# Tuning a nanobody against a BsuPI domain protein

The starting design is a nanobody that rests its three binding loops, CDR1, CDR2 and CDR3, against a patch of loops and strands. Its target is an intracellular proteinase inhibitor BsuPI domain-containing protein from unclassified Gemmatimonadota.

Target sequence: MTRRWFRFALAPLLWGCSQDPTIPKVEEEPITLSLAFSSATFRQGKADTIGVTAQSVLDYDATLQFATDCQILVTIRSASGSAVVPPNGQASCLPITSKLVIPAGGSVTQRFVWTGTDNFTPPGSSAVLPPGTYYVSAAIKALNYSTVAPAVKVELVAP

Starting design: QVQLQESGGGLVQAGGSLRLSCAASGRTFSTYIMGWFRQAPGKEREFVAAVSWNSTTTYNADSVKGRFTISRDNAKNTVSLQMNSLKPEDTAVYYCAAGDYNFRSLFNGLYWGQGTQVTVSS

Structure prediction before any mutation:
């Protein structure tokens, strides 16, 4: 089992002996992230889940290693571009190592509960954010692999 | 699915020691972060200690650092909390917890035991 595919984040270009230049080369990330919501509209005070799925196309189990207990990182930005969830875009992670194993050809999903405050729940006290447009993004920054999901526009409305 | 059962709680004098144990059953124990939380009457459940899936790293809350030691035995599917120099402020229900990620932050995503009472008298 090798991890060399993770170092490059891209599938190698096919350099077989005679490549047809009109056939596009497909560069695939071995692991991709996607975001899922029950609705693109969130309501202040209502607990809703942001699901983030890591999908692998590898034919062996992918093991991602992390220096902390944080694995998938979710960031919510305001319309002005400021990272507001978690505060300053900085997750509070325990300094203990962890791993995420994605089955061969399979996926794993991690969940983040957001009530329209400046942090995911739990933890404790959080400031309520104003209604408006926000952008949700996700990333993995493992020791042996990094990838991002594109930001998704959401609306936060009053109760 | 993981099932967790705590034991070892009880009444102890201030300055004394207790050892809590947590037996895990169900799916793969060796892939989880394991840890302990506690809840005193009228307070929110608070983080106490956690240990990595392979026992190479541990972390204790500041309030118990130097007094409590967490350990795990993957062959026996157990996690333990050695509590020394106990104070009345340590009185709480202690809960064993297991989770894959965001152990302190993702409260609703953890598996929980039923809890064991620890009472420290002065």
């Amino acid at each position: 089992m090798t991890r060399r595919w993770f170092r490059f984040a891209l599938a190698p270009l096919l350099w077989g002996c005679s490549q047809d230049p009109t056939i596009p080369k497909v560069e695939e990330e071995p692991i991709t992230l996607s975001l899922a919501f029950s609705s693109a509209t969130f309501r202040q005070g209502k607990a809703d889940t942001i699901g983030v799925t890591a999908q692998s196309v590898l034919d062996y189990d992918a093991t991602l290693q992390f220096a902390t207990d944080c694995q998938i990182l979710v960031t919510i930005r305001s319309a002005s571009g400021s990272a507001v969830v978690p505060p300053n875009g900085q997750a509070s992670c325990l300094p203990i190592t962890s791993k995420l194993v994605i089955p061969a050809g399979g996926s794993v999903t991690q969940r983040f509960v957001w009530t329209g405050t400046d942090n995911f729940t739990p933890p404790g006290s959080s400031a309520v954010l104003p209604p408006g447009t926000y952008y949700v993004s996700a990333a993995i920054k493992a020791l042996n692999y990094s990838t991002v999901a594109p930001a998704v526009k959401v609306e936060l409305v009053a109760p | 699915q993981v099932q967790l059962q705590e034991s070892g709680g009880g009444l102890v004098q201030a300055g004394g020691s207790l050892r809590l144990s947590c037996a895990a059953s169900g799916r793969t124990f060796s892939t989880y972060i394991m840890g302990w939380f506690r809840q005193a009457p009228g307070k929110e459940r608070e983080f106490v200690a956690a240990v990595s899936w392979n026992s190479t790293t541990t972390y204790n809350a500041d309030s118990v650092k130097g007094r409590f030691t967490i350990s795990r035995d993957n062959a026996k599917n157990t996690v333990s909390l050695q509590m020394n120099s106990l104070k009345p402020e340590d009185t709480a229900v202690y809960y064993c917890a297991a989770g894959d990620y965001n152990f302190r932050s993702l409260f609703n995503g953890l598996y929980w035991g039923q809890g064991t009472q620890v009472t420290v008298s002065s």

Residues are numbered sequentially along each chain, without an antibody scheme. Binder F47, Y59, F103 and R104 gather around target L94. CDR2 follows the target from L94 to K99, while CDR3 reaches target D69, Q71, Q110 and R111.

All structures and binding effects here are computed, not measured. Each candidate makes replacements in the binder that ranks best so far, called the reference.

## CDR3 and its neighbours around target D69 and L94

Candidate 1 changes Y to Q at position 59, Y to R at position 101 and L to I at position 106. Y59 lies against target L94 and P95, Y101 meets target Q71, Q110 and R111, and L106 only grazes the surface. Can polar side chains stand in for the tyrosines?

Result: Predicted affinity decreases sharply, and no reliable binding position emerges. Lost aromatic packing may contribute, but no single replacement can be blamed.

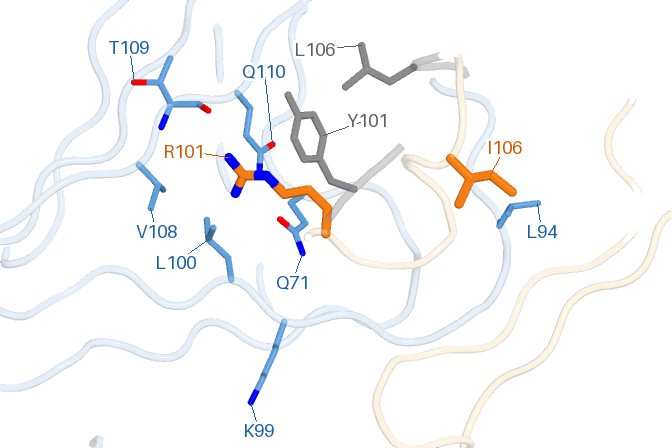
Positions 101 (Y to R) and 106 (L to I) are overlaid on the reference pose near target Q71 and Q110, with old side chains gray, new ones orange and target residues blue. Dashes in these pictures mark polar contacts in a single prediction; only those that persist from model to model count as bonds in the text.

Candidate 2 changes I to W at position 33 and N to I at position 108. I33 sits against target D69 and I96, while N108 has no lasting contact. What does added hydrophobic bulk do?

Result: It ranks far lower, with its placement uncertain. Tryptophan may be too large for the space beside target I96.

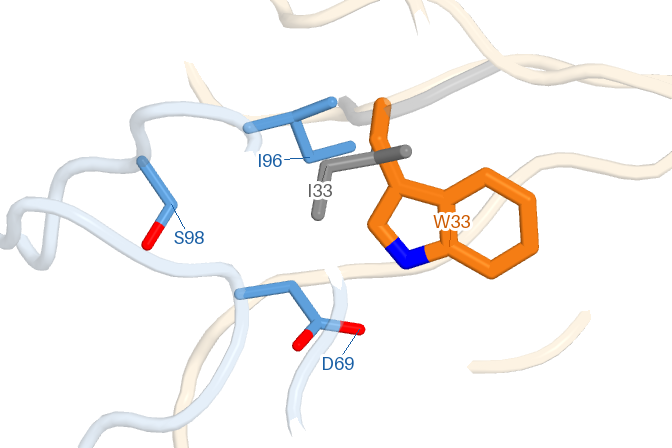
I to W at position 33 is overlaid on the reference pose beside target D69, I96 and S98.

Candidate 3 changes Y to I at position 59, Y to Q at position 101 and N to Y at position 102. The original tyrosines cover target L94 and Q71 respectively, and N102 shares a backbone hydrogen bond with target D69. How does this redistribution of rings fare?

Result: It ranks far below the reference. Without a dependable pose, contacts cannot explain why.

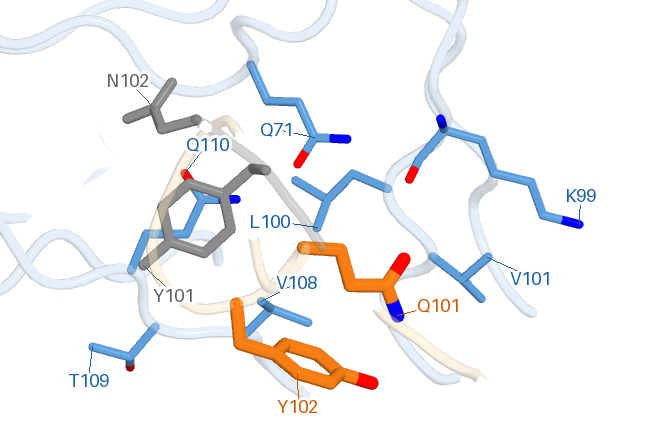
Positions 101 (Y to Q) and 102 (N to Y) appear with target Q71, L100 and Q110.

Candidate 4 changes N to R at position 102 and F to M at position 103. Both old residues bond to target D69 through their backbones, and F103 touches target L94. Does a positive charge suit this acidic neighbour?

Result: Predicted affinity decreases greatly, and the docking is unresolved. Opposite charges help only when geometry lets them meet, which may not happen here.

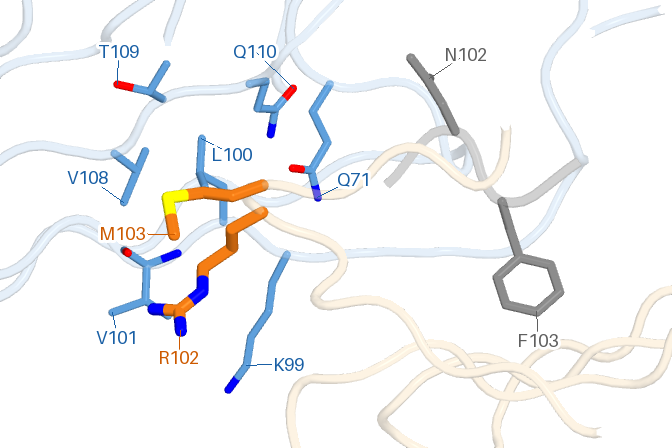
Positions 102 (N to R) and 103 (F to M) are overlaid on the reference pose with target Q71, L100 and Q110.

## CDR2 and the middle of CDR3

Candidate 5 changes A to M at position 50, S to T at position 52 and Y to M at position 59. A50 and S52 brush target I96, and Y59 covers target L94 and P95. Is there space here to fill?

Result: The candidate ranks far lower and finds no convincing placement. Crowding and loss of the ring are both plausible causes.

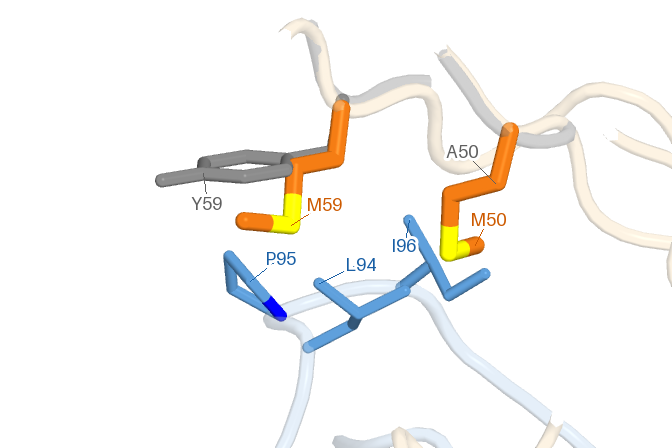
Positions 59 (Y to M) and 50 (A to M) are overlaid on the reference pose beside target L94, P95 and I96.

Candidate 6 changes Y to D at position 101 and S to T at position 105. Y101 leans on target Q71 and Q110, while S105 skims target T121 and P122. What follows when an acid replaces the ring?

Result: A large decrease in predicted affinity follows, with no trustworthy pose. Repulsion from target D69 is one possibility.

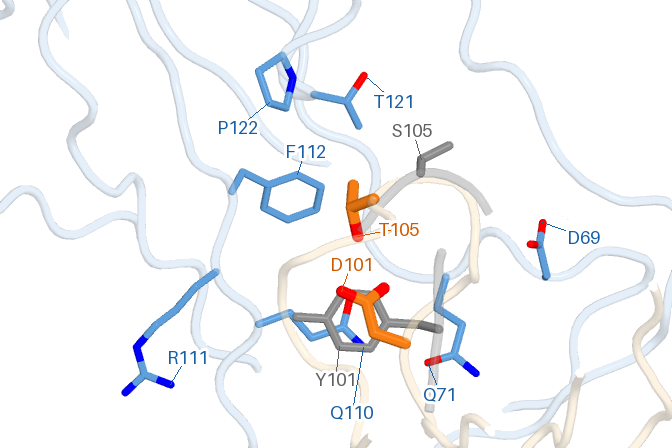
Positions 101 (Y to D) and 105 (S to T) appear with target D69, Q71, Q110 and T121.

Candidate 7 changes S to N at position 52, Y to G at position 101 and N to Q at position 102. S52 lightly contacts target I96 and T97, while Y101 and N102 bond to the target backbone at R111 and D69 respectively. Can the loop spare an entire side chain?

Result: Predicted affinity increases, and all three replacements enter the reference. N52 hydrogen-bonds to target T97. Q102 keeps its bond to target D69, nestles against C70 and F112, and bonds to the I72 backbone. Binder D100 gains contact with target Q71 and L100. Glycine may let the loop settle closer, though its contribution is not isolated.

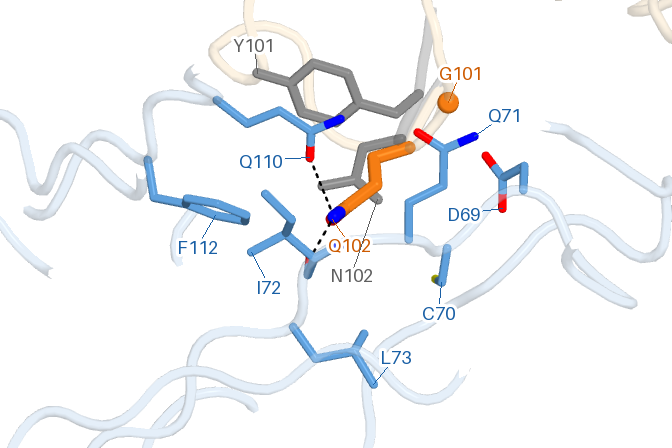
Positions 102 (N to Q) and 101 (Y to G) appear with target D69, C70, I72 and F112.

## CDR3 along the Q110 to V113 strand

Candidate 8 changes Q to N at position 102, S to N at position 105 and N to F at position 108. Q102 engages target D69, C70, I72 and F112. S105 just reaches target T121, and N108 grazes target R111 and F112. How do two asparagines and a ring compare?

Result: Predicted affinity is essentially unchanged, so the reference stays. N102 bonds to target Q110, N105 meets target F112, and F108 rests on target V113. New contacts need not bring a net gain.

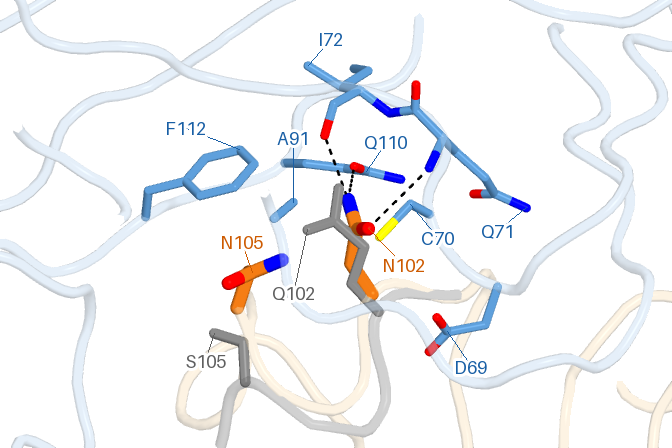
Positions 102 (Q to N) and 105 (S to N) appear with target D69, Q71, Q110 and F112.

Candidate 9 changes only Q to N at position 102, beside target D69 and F112, and S to N at position 105, near target T121. Does leaving binder N108 alone matter?

Result: This candidate ranks higher and becomes the reference. N102 bonds to target Q110 and the D69 backbone, and N105 bonds to the target R111 backbone. Candidate 8 differs only at position 108, so asparagine is favored over phenylalanine there, probably because N108 can also bond to that R111 backbone.

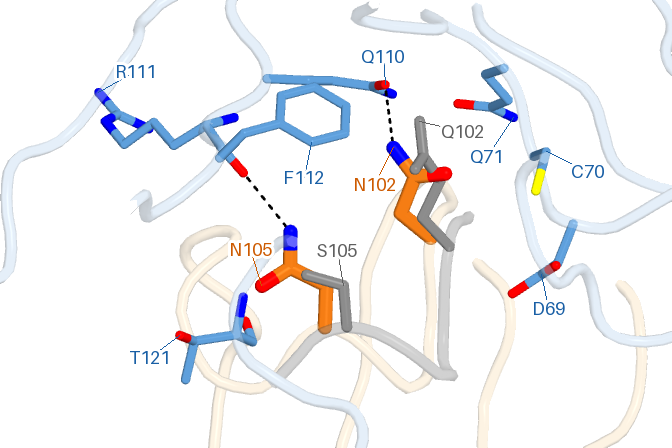
Positions 102 (Q to N) and 105 (S to N) appear with target D69, Q110, R111 and F112.

## The flanks near target S92, K99 and V113

Candidate 10 changes T to N at position 57, R to F at position 104 and F to P at position 107. T57 contacts target I96 and T97, R104 bonds to target S92 and lies along L94, and F107 covers target V113. How adaptable are these sites?

Result: It ranks far lower. N57 preserves the old contacts, but F104 loses the S92 bond and P107 touches target P122 instead of V113. This suggests the cost lies in CDR3.

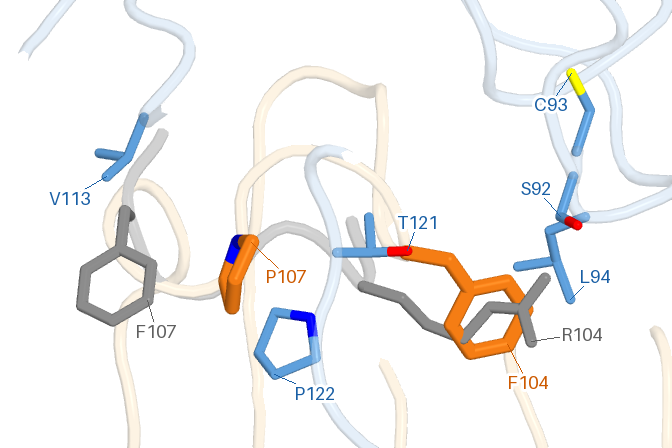
Positions 104 (R to F) and 107 (F to P) appear with target S92, L94, V113 and P122.

Candidate 11 changes T to I at position 31, R to I at position 104 and L to I at position 106. T31 touches target K99 and V101, R104 holds target S92 and L94, and L106 has no regular partner. What does isoleucine offer?

Result: Predicted affinity decreases steeply. I31 merely brushes target K99, I104 grazes target D69, and I106 remains unengaged. Losing contacts on both flanks probably explains the drop.

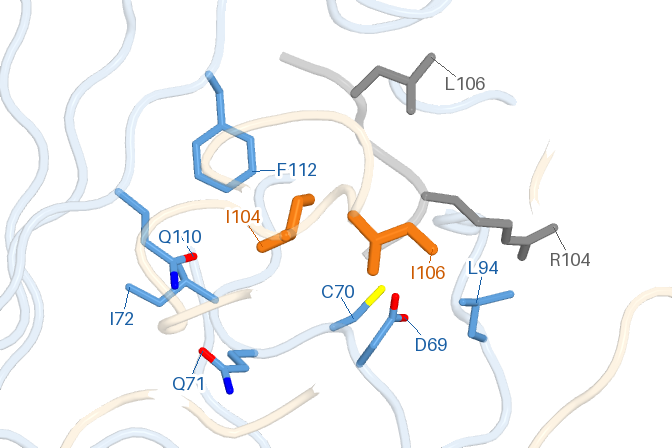
Positions 104 (R to I) and 106 (L to I) appear with target D69, L94 and F112, the old binder overlaid on the new pose.

Candidate 12 changes W to M at position 53 and F to W at position 107. W53 spans target T97 to K99, and F107 rests on target V113. Can one shrink while the other grows?

Result: It ranks lower. M53 retains target S98 and K99 but loses T97, and W107 shifts to target P122. Binder T31 and D100 also lose packing, suggesting a wider shift that a new bond from binder N52 does not offset.

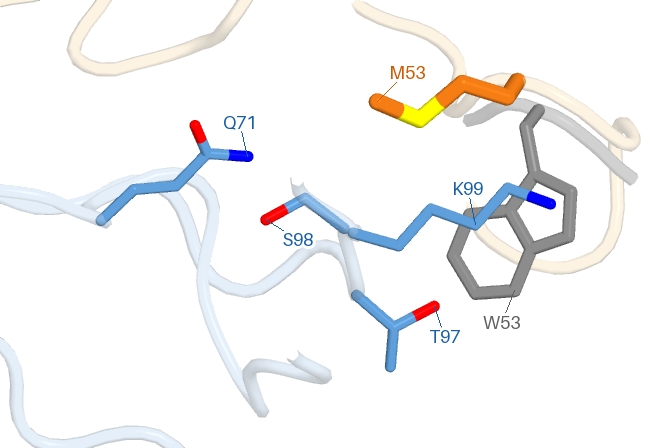
W to M at position 53 appears with target T97, S98 and K99.

## The centre around target D69 and Q110

Candidate 13 changes I to E at position 33, N to Y at position 102 and N to S at position 108. I33 contacts target D69, I96 and S98, N102 links target D69 and Q110, and N108 bonds to target R111. How does the centre respond?

Result: Predicted affinity decreases greatly, leaving no credible pose. Glutamate may repel target D69, and tyrosine may crowd the loop.

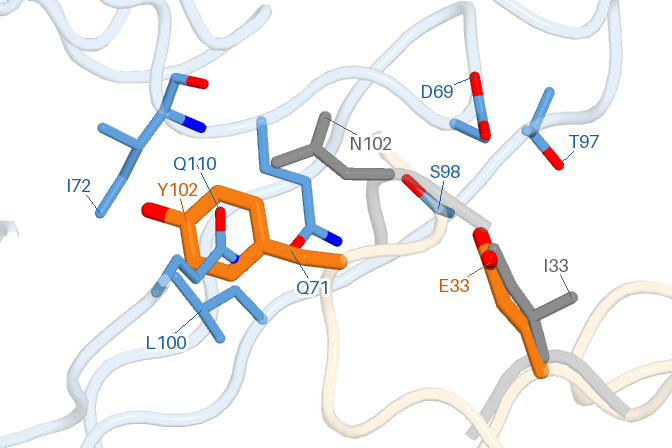
Positions 102 (N to Y) and 33 (I to E) are overlaid on the reference pose with target D69, S98 and Q110.

Candidate 14 changes W to S at position 53, N to I at position 102 and N to T at position 108. W53 covers target T97 to K99, while the asparagines bond to target D69, Q110 and R111. Do compact or branched side chains serve?

Result: It ranks far lower and cannot be placed reliably. Loss of the broad ring and both amides is a likely cause.

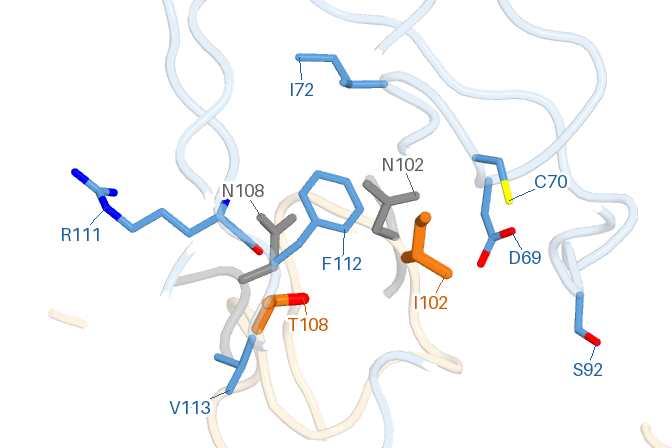
Positions 102 (N to I) and 108 (N to T) appear with target D69, R111 and F112.

Candidate 15 changes G to T at position 101 and F to I at position 107. G101 skims target D69, Q71 and Q110, and F107 sits on target V113. What comes of adding a hydroxyl and removing a ring?

Result: Predicted affinity decreases sharply, although T101 bonds to the target backbone at D69 and Q71. I107 has no stable contact, and binder T31 and D100 lose target V101 and L100 respectively. These losses apparently outweigh the local gain.

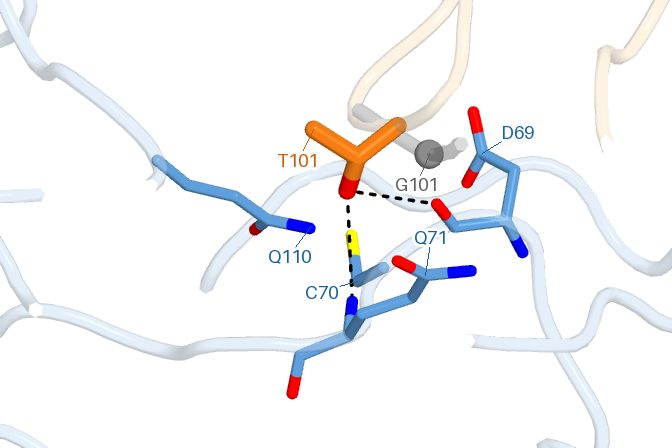
G to T at position 101 appears with target D69, Q71 and Q110.

## The whole interface

Candidate 9 is the best design and ranks far higher than the start. It carries S to N at position 52, Y to G at position 101 and S to N at position 105, with position 102 back to its original asparagine.

Final design: QVQLQESGGGLVQAGGSLRLSCAASGRTFSTYIMGWFRQAPGKEREFVAAVNWNSTTTYNADSVKGRFTISRDNAKNTVSLQMNSLKPEDTAVYYCAAGDGNFRNLFNGLYWGQGTQVTVSS

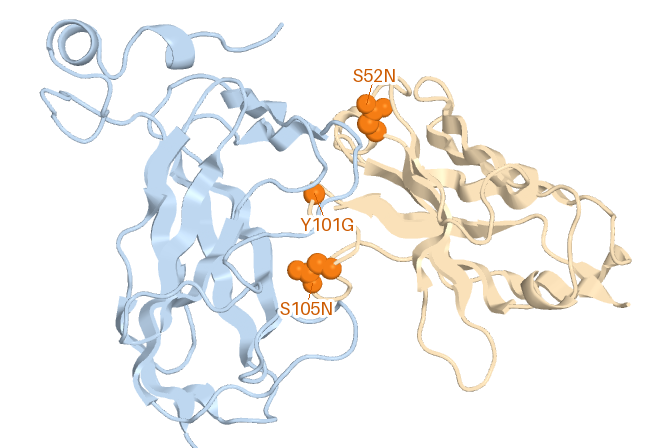
The final complex shows the target in pale blue and the binder in pale orange, with side chains that differ from the start as orange spheres.

The predictions favor a polar centre: glycine at binder position 101, a neutral amide at 102 beside target D69 and Q110, and asparagines at 105 and 108 facing the target R111 backbone. Around it, they favor N52 bonding to target T97, R104 reaching target S92, I33 against target I96, and aromatic Y59, W53 and F107 over target L94, K99 and V113 respectively.

Because the replacements come in groups, most individual preferences remain inferences. With that caution, the predictions argue against charge at 101, large or hydrophobic residues at 102, extra bulk or acid at 33, hydrophobic substitutes for R104, and replacing the flanking aromatic rings.